# Nanobody design review: 7,8-dihydroneopterin aldolase

The target was 7,8-dihydroneopterin aldolase, a folate biosynthesis enzyme, from a Lentisphaerota bacterium.

Target sequence: MDKIFIRDLTVMTVVGTLSHERLAPRPLILNVVMECPLQAAGVSDDLFKSVNYQEAAELLLELGRKSSFLLIEAFAENSAQLLLERFPLLESVTITVDKPRAIGSATAVAVEITRCRQN

Starting nanobody: QVQLQESGGGLVQAGGSLRLSCAASERTFGILTDGWFRQGPGKEREFAAAIRSIGGSTYYADSVKGRFTISRDNDKNTVYLQMNSLKPDDTAVYYCAAARQFHINGLSRPERYDYWGQGTQVTVSS

Here is the predicted structure of the unmutated complex.
């Protein structure tokens, strides 16, 4: 399956269960893989036959601004749901969410999920 | 926590219009979906309409599509349901609801909503 990548997208959001985490946004680093057929867009040079990755990124940034999830798993789940709802051409999406320095001796704690369009 | 308050219900003749409002008691950071449900006499609560806070997409039950319009005023923390061409079958208690999650296949399911108003009666006479 053809893929569109959004790499290392920084999303500012309130996330986490600790009291200080509830008070201000922090960065999450997202890696997104959008699986959809790209040939029609490629041969026609027509954006309407592809996924607008600028729009996809902007929606994820808006999710960060408008949400306050406790868990990065919830952020990942809602990111996937948002993209699948907005882009009917998507067959599946993989979201990796990194929480930098969530454990002081680690670069990040991360989750990765894959969601496919279902009937 | 979040308290939702409906207003604008009442008695109206068939063919008439009403506008329902749903005001939040305080700004509800983190709400991703607002919805309207209704419960008619002897019926189960059913979905009427929903609006997403991200992207602004709107969704309607088949029974109200084309007659009802959901909208949101972000400045007032208020969600509206404009109901036109009302029929006696639209008689129900109307409830507003809000969800903190973006359930792609569940926006019509009441259990997906975290906060509920107390309801406002709409009665449509023939």
């Amino acid at each position: 399956m053809d893929k569109i990548f959004i790499r290392d997208l920084t999303v500012m959001t309130v996330v986490g269960t600790l009291s200080h985490e509830r008070l201000a946004p922090r960065p999450l680093i997202l890696n997104v893989v959008m699986e959809c057929p790209l040939q029609a867009a490629g041969v026609s040079d027509d954006l309407f036959k592809s996924v607008n990755y600028q729009e996809a990124a902007e929606l994820l940034l808006e999710l960060g601004r408008k949400s306050s999830f406790l868990l990065i798993e919830a952020f990942a789940e809602n990111s996937a749901q948002l993209l699948l709802e907005r882009f009917p051409l998507l067959e599946s999406v993989t979201i990796t969410v990194d929480k930098p320095r969530a454990i002081g001796s680690a670069t990040a704690v991360a989750v990765e999920i894959t969601r496919c369009r279902q009937n | 926590q979040v308290q939702l308050q409906e207003s604008g219900g009442g008695l109206v003749q068939a063919g008439g219009s009403l506008r329902l409002s749903c005001a939040a008691s305080e700004r509800t950071f983190g709400i991703l979906t607002d919805g309207w449900f209704r419960q008619g006499p002897g019926k189960e609560r059913e979905f009427a309409a929903a609006i997403r806070s991200i992207g602004g997409s709107t969704y309607y039950a088949d029974s109200v599509k084309g007659r009802f319009t959901i909208s949101r005023d972000n400045d007032k923390n208020t969600v509206y349901l404009q109901m036109n061409s009302l029929k006696p079958d639209d008689t129900a208690v109307y409830y507003c609801a809000a969800a903190r999650q973006f359930h792609i296949n569940g926006l019509s399911r009441p259990e997906r909503y975290d906060y509920w108003g107390q309801g406002t009666q709409v009665t449509v006479s023939s």

The site lay mainly on helical target surface, spanning Leu59 to Lys66 and Asn78 to Arg86, with adjoining loops. Numbering is sequential along each chain, with no antibody scheme. All structures were computed, and the effect of each sequence change was inferred from a model's assessment of the interface, never measured. Each round mutated the best nanobody so far, called the parent sequence.

## The CDR2 flank and CDR1

In round 1, G55A and Y59D left the starting sequence as the better predicted binder. The binder's Tyr59 had hydrogen-bonded to target Glu85, whereas Asp59 and Ala55 made no lasting contact. Aspartate is shorter and shares the glutamate's charge, so it was probably a poor substitute.

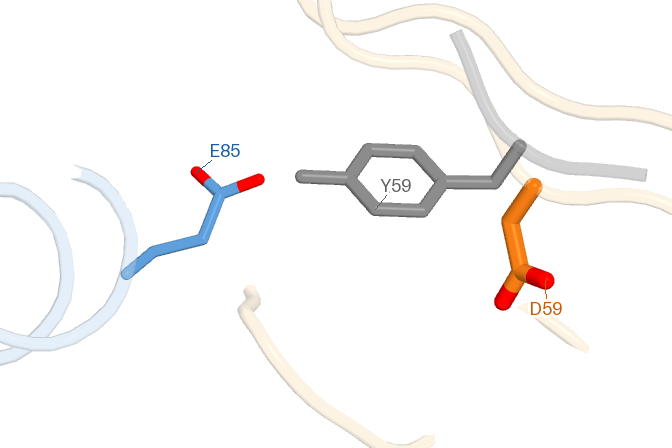
Y59D near target Glu85, with the old side chain in gray, the new one in orange and target residues in blue. Dashes in these pictures mark polar contacts in a single prediction; the discussion ignores those that don't recur across predictions.

Against the parent sequence, F29S and Q101R in round 2 were predicted to make a poorer binder. The ring of Phe29 had rested against target Val14, Lys66, Ser67 and Ser68, while the small serine only grazed Lys66. Arg101 stayed peripheral, like the glutamine before it, and offered no evident compensation.

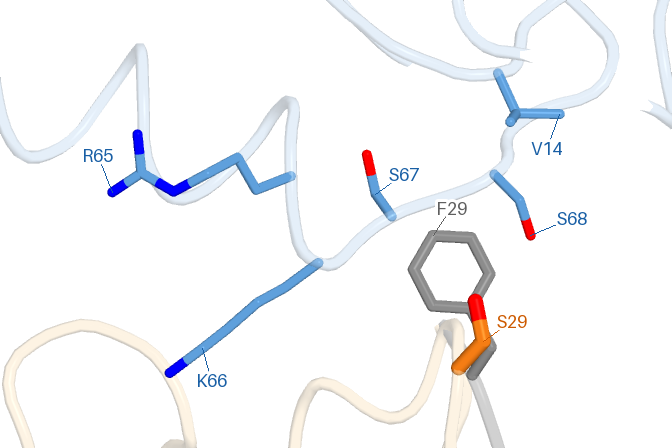
F29S with target Val14, Lys66, Ser67 and Ser68.

## CDR3 and the helix carrying target Glu85

Round 3's F102I and I104Y boosted predicted affinity, and the pair entered the parent sequence. Ile102 touched less of the target than phenylalanine had, but kept the backbone hydrogen bond to Asn78 and the packing against Gln81 and Leu82. Tyr104 lay along target Leu84 and Glu85, as isoleucine had, and bonded through its backbone to Gln81. It also reached target Arg117 and hydrogen-bonded to the Gln118 backbone, suggesting that a long ring with a polar tip suited this edge. In CDR2, the Gly55 backbone gained a bond to target Glu62.

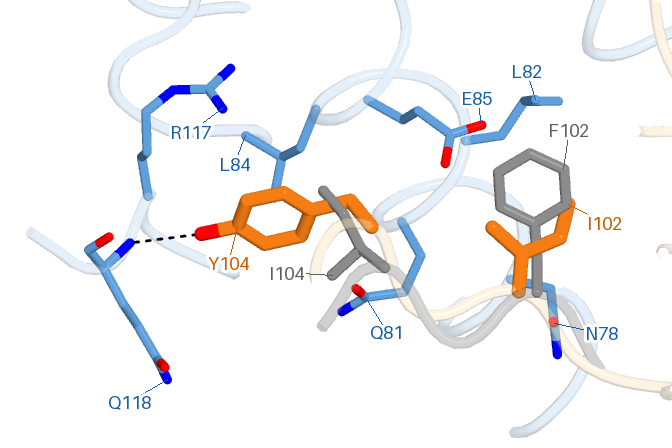
I104Y and F102I with target Asn78, Gln81, Leu82, Leu84, Glu85, Arg117 and Gln118.

With G55L and L107R in round 4, modelled binding appeared greatly diminished. Leu55 traded glycine's backbone bond to target Glu62 for contact with Leu63, Lys66 and Leu82, while its neighbor Ile54 lost target Leu59 and Lys66. The added bulk may have displaced CDR2. Arg107 formed a salt bridge with target Glu85, which leucine had only skimmed, but this did not rescue the design.

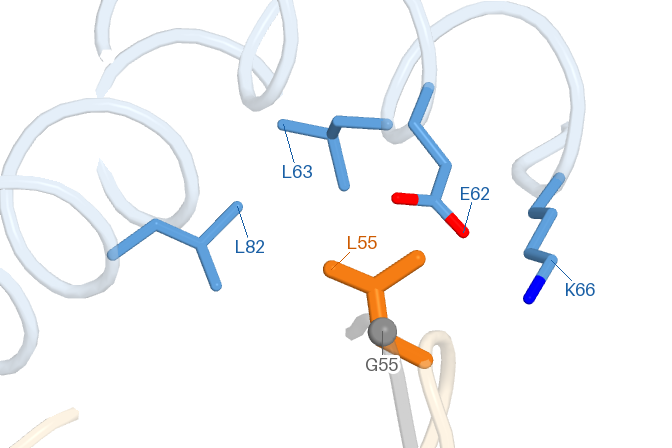
G55L with target Glu62, Leu63, Lys66 and Leu82, the old binder overlaid on the new pose.

When R100F, H103G and L107E were introduced in round 5, the predicted complex was much weaker. The model could not place the binder reliably. All three original residues had been marginal at the interface, so their contacts did not explain the loss.

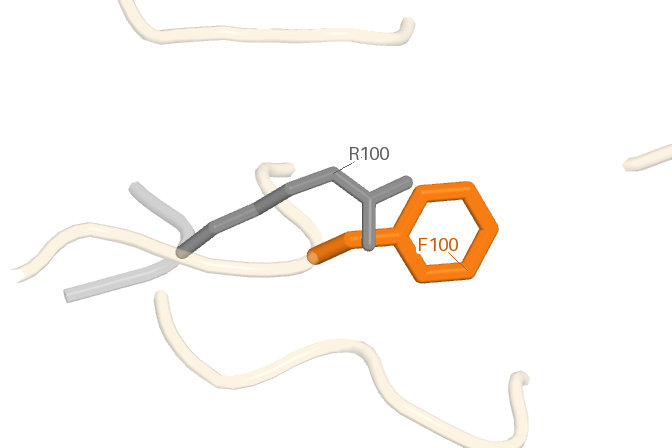
Close-up of the binder's R100F mutation.

In round 6, R52L, S57G and Y104W sharply reduced predicted binding. Leu52 still touched target Glu85 but could not keep arginine's salt bridge, and Gly57 lost serine's hydrogen bond to target Arg86. Trp104 preserved the packing and added a bond to target Gln81, but gave up the one to Gln118. The combined loss of polar links may have been responsible.

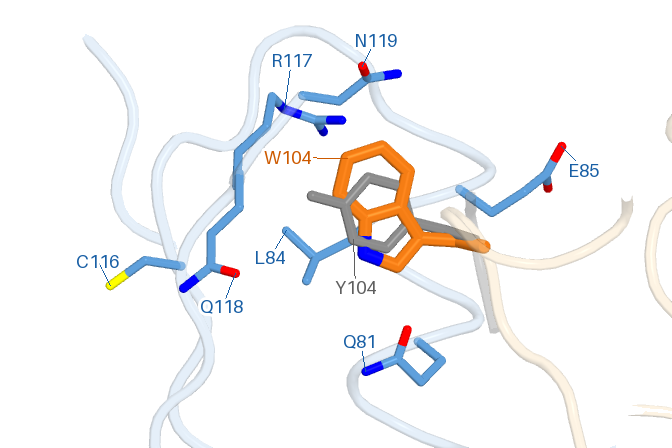
Y104W with target Gln81, Leu84, Glu85, Arg117 and Gln118.

## CDR1 and CDR2 around target Lys66

With F29M and L32P in round 7, the parent sequence remained by far the better predicted binder. Met29 merely brushed target Ser68, where phenylalanine had covered Lys66 through Ser68, and Pro32 lost leucine's contact with target Leu63. The binder's Ile31 now met Leu63, Phe69 and Asn78, suggesting that CDR1 had rearranged, perhaps around proline's constrained backbone.

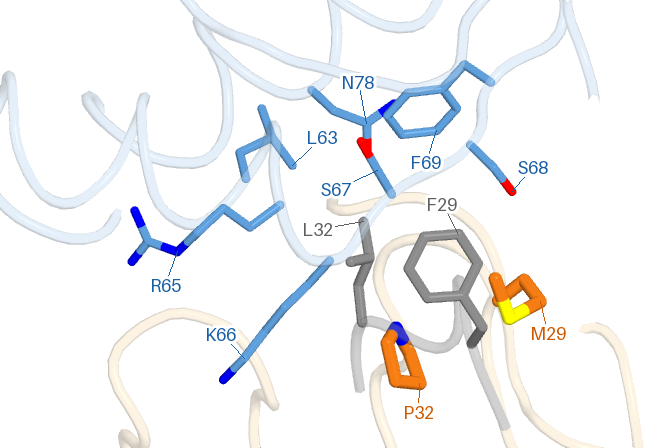
F29M and L32P with target Leu63, Lys66, Ser67, Ser68, Phe69 and Asn78.

Round 8's R52Y, S53V and G56S were predicted to leave the binder about as good as the parent sequence, which was retained. Tyr52 leaned on target Glu85 without a salt bridge, Val53 lost serine's backbone bond to target Lys66, and Ser56 made no stable contact. The binder's Ser57 switched its hydrogen bond from Arg86 to Glu85, possibly compensating. The Arg52 salt bridge thus appeared dispensable in this combination.

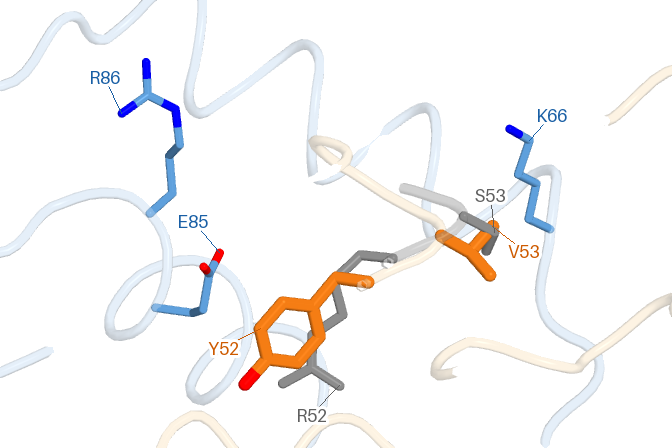
R52Y and S53V with target Lys66, Glu85 and Arg86.

The I54L and L107K mutations of round 9 severely compromised predicted affinity. Leu54 kept most of isoleucine's packing but lost target Leu59 and a backbone bond to Arg86. The bonds from the binder's Gly55 and Ser57 also disappeared, so the branching at position 54 may have helped seat CDR2. Lys107, like arginine earlier, made a salt bridge to target Glu85 in a much poorer design.

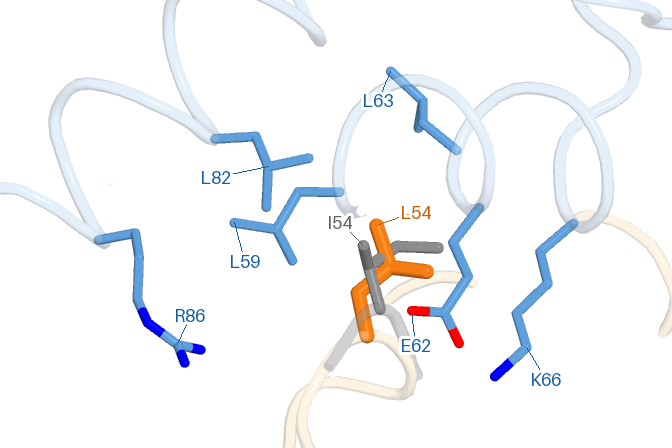
I54L with target Leu59, Glu62, Leu63, Lys66, Leu82 and Arg86.

## CDR3 beside the target's C-terminus

In the presence of S53G, Y104I and L107A, in round 10, computed binding appeared much reduced. Gly53 preserved the backbone bond to target Lys66, and Ala107 gave up only a fleeting contact. The clearest change was at Ile104, which no longer engaged target Glu85, Arg117 or Gln118. The binder's Ser57 also lost its bond to Arg86.

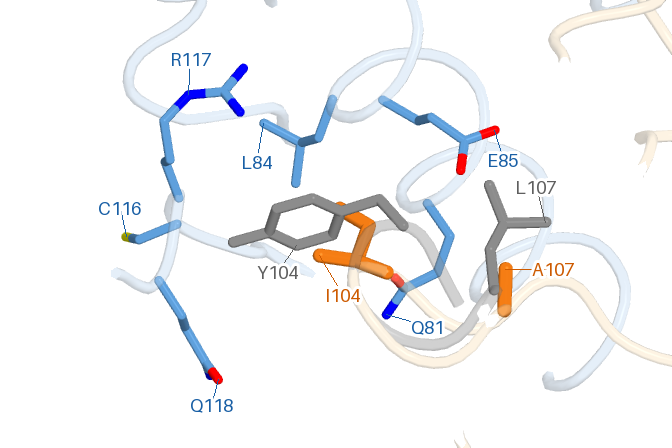
Y104I and L107A with target Gln81, Leu84, Glu85, Arg117 and Gln118.

When round 11 brought in R100Q and Y104I, the modelled complex was weaker. Gln100 remained on the fringe, as arginine had been. Ile104 again fell short of target Arg117 and Gln118, and CDR2 lost its bonds to Glu62 and Arg86. The repeat supported a role for tyrosine's reach, although neither round isolated it.

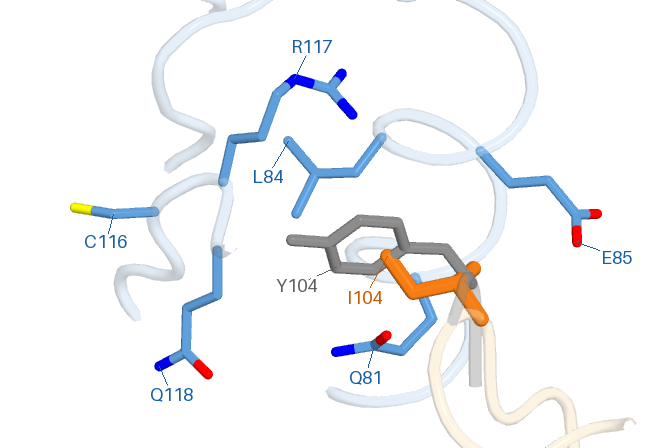
Y104I with target Gln81, Leu84, Glu85, Arg117 and Gln118.

## The target's Ser67–Phe69 loop and Asn78

Round 12's G30T, S53L and R100K improved predicted binding and were carried forward. Gly30 had offered only a backbone bond to target Lys66, whereas Thr30 sat against Ser67 and hydrogen-bonded to the backbone of Lys66 and Ser68. A small hydroxyl-bearing side chain plausibly suited this polar loop. Leu53 replaced serine's backbone bond with packing against target Lys66, whose long side chain offers nonpolar surface, and Lys100 stayed peripheral. The binder's Phe29 withdrew from the loop, while Leu32 gained target Phe69 and Gln101 bonded to Asn78.

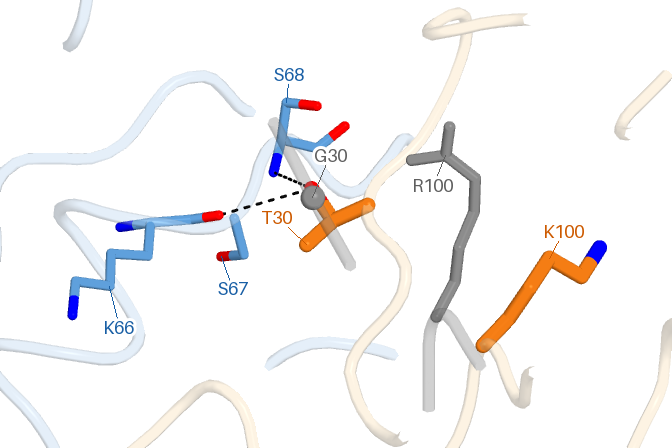
G30T and R100K with target Lys66, Ser67 and Ser68.

Given T30G, L53S and Q101G in round 13, the parent sequence stayed ahead in predicted binding. Gly30 lost threonine's bonds, Ser53 returned to its backbone bond with target Lys66, and Gly101 lost the bond to target Asn78. Phe29 resumed its old contacts without making up the difference. This favored the Thr30 and Leu53 pairing, though Gly101 confounded the comparison.

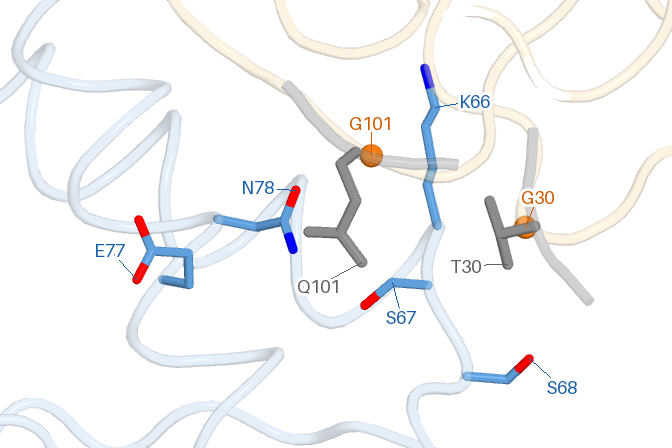
T30G and Q101G with target Lys66, Ser67, Ser68 and Asn78.

Against the parent sequence, Q101A and L107V in round 14 were predicted to give a better binder, and both were kept. Ala101 gave up the hydrogen bond to target Asn78, showing it was not required, and Val107 had no persistent contact. Thr30 exchanged its bond to the target's Lys66 backbone for one to the Ser68 side chain. These contacts did not clearly account for the gain.

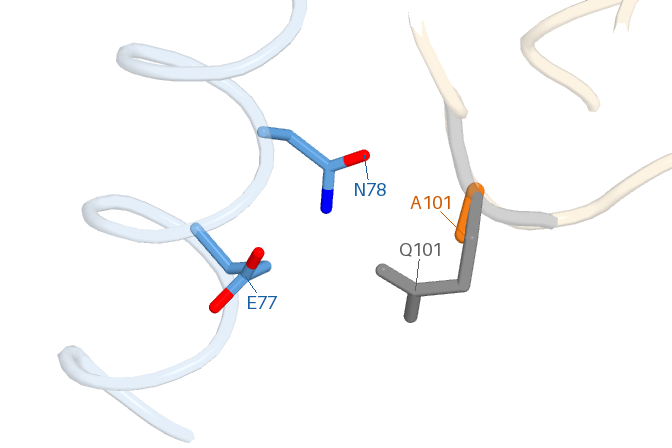
Q101A with target Glu77 and Asn78.

In round 15, T30V, I102V and Y104L lowered predicted affinity. Val30, similar to threonine in shape but lacking its hydroxyl, lost the bonds to target Ser68 and the contact with Ser67. Val102 kept isoleucine's contacts, while Leu104 lost target Arg117 and Gln118. The two missing hydroxyls and tyrosine's lost reach were the likelier causes.

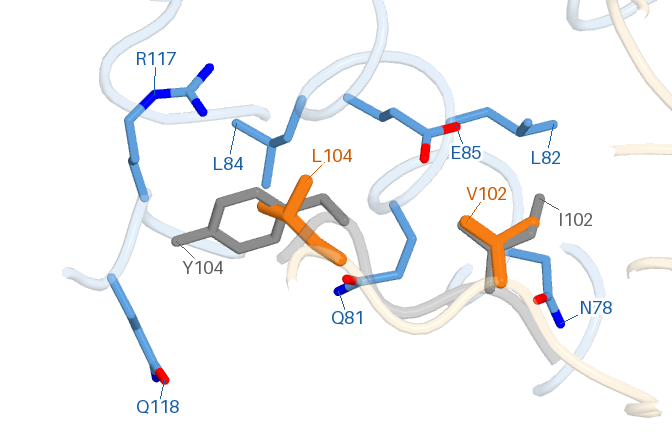
Y104L and I102V with target Asn78, Gln81, Leu82, Leu84, Glu85, Arg117 and Gln118.

## What the target wants from a binder

The best design came from round 14 and carried G30T, S53L, R100K, Q101A, F102I, I104Y and L107V. It was predicted to bind far better than the start, with a confidently modelled interface.

Final nanobody: QVQLQESGGGLVQAGGSLRLSCAASERTFTILTDGWFRQGPGKEREFAAAIRLIGGSTYYADSVKGRFTISRDNDKNTVYLQMNSLKPDDTAVYYCAAAKAIHYNGVSRPERYDYWGQGTQVTVSS

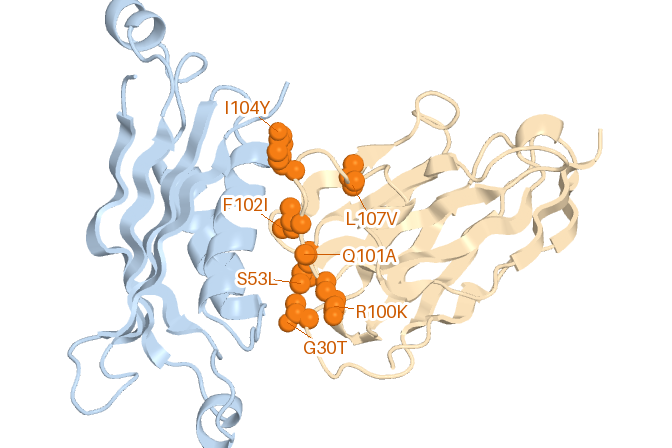
The final complex, with the target in pale blue, the binder in pale orange and side chains differing from the start as orange spheres.

The predictions favored a nonpolar center with hydrogen bonds at its edges, although mutations were always tested in groups. In the center, the binder's Ile54 covered target Leu59, Glu62, Leu63, Lys66 and Leu82, Leu53 lay against Lys66, and Ile102 met Gln81 and Leu82. Leu32 added contact with target Phe69 and Asn78.

At the edges, the predictions favored threonine at binder position 30 for target Ser67 and Ser68, and tyrosine at 104 to reach Arg117 and Gln118. In CDR2, Gly55 bonded to target Glu62, Ser57 to Arg86, and Tyr59 and the more replaceable Arg52 to Glu85. Alanine at 101 and valine at 107 sufficed.

The predictions argued against designs with a side chain at 55, leucine at 54, aspartate at 59, proline at 32, or a replacement for Thr30 or Tyr104. Every design with a charge at 107 was predicted to be far poorer, even when it made a new salt bridge.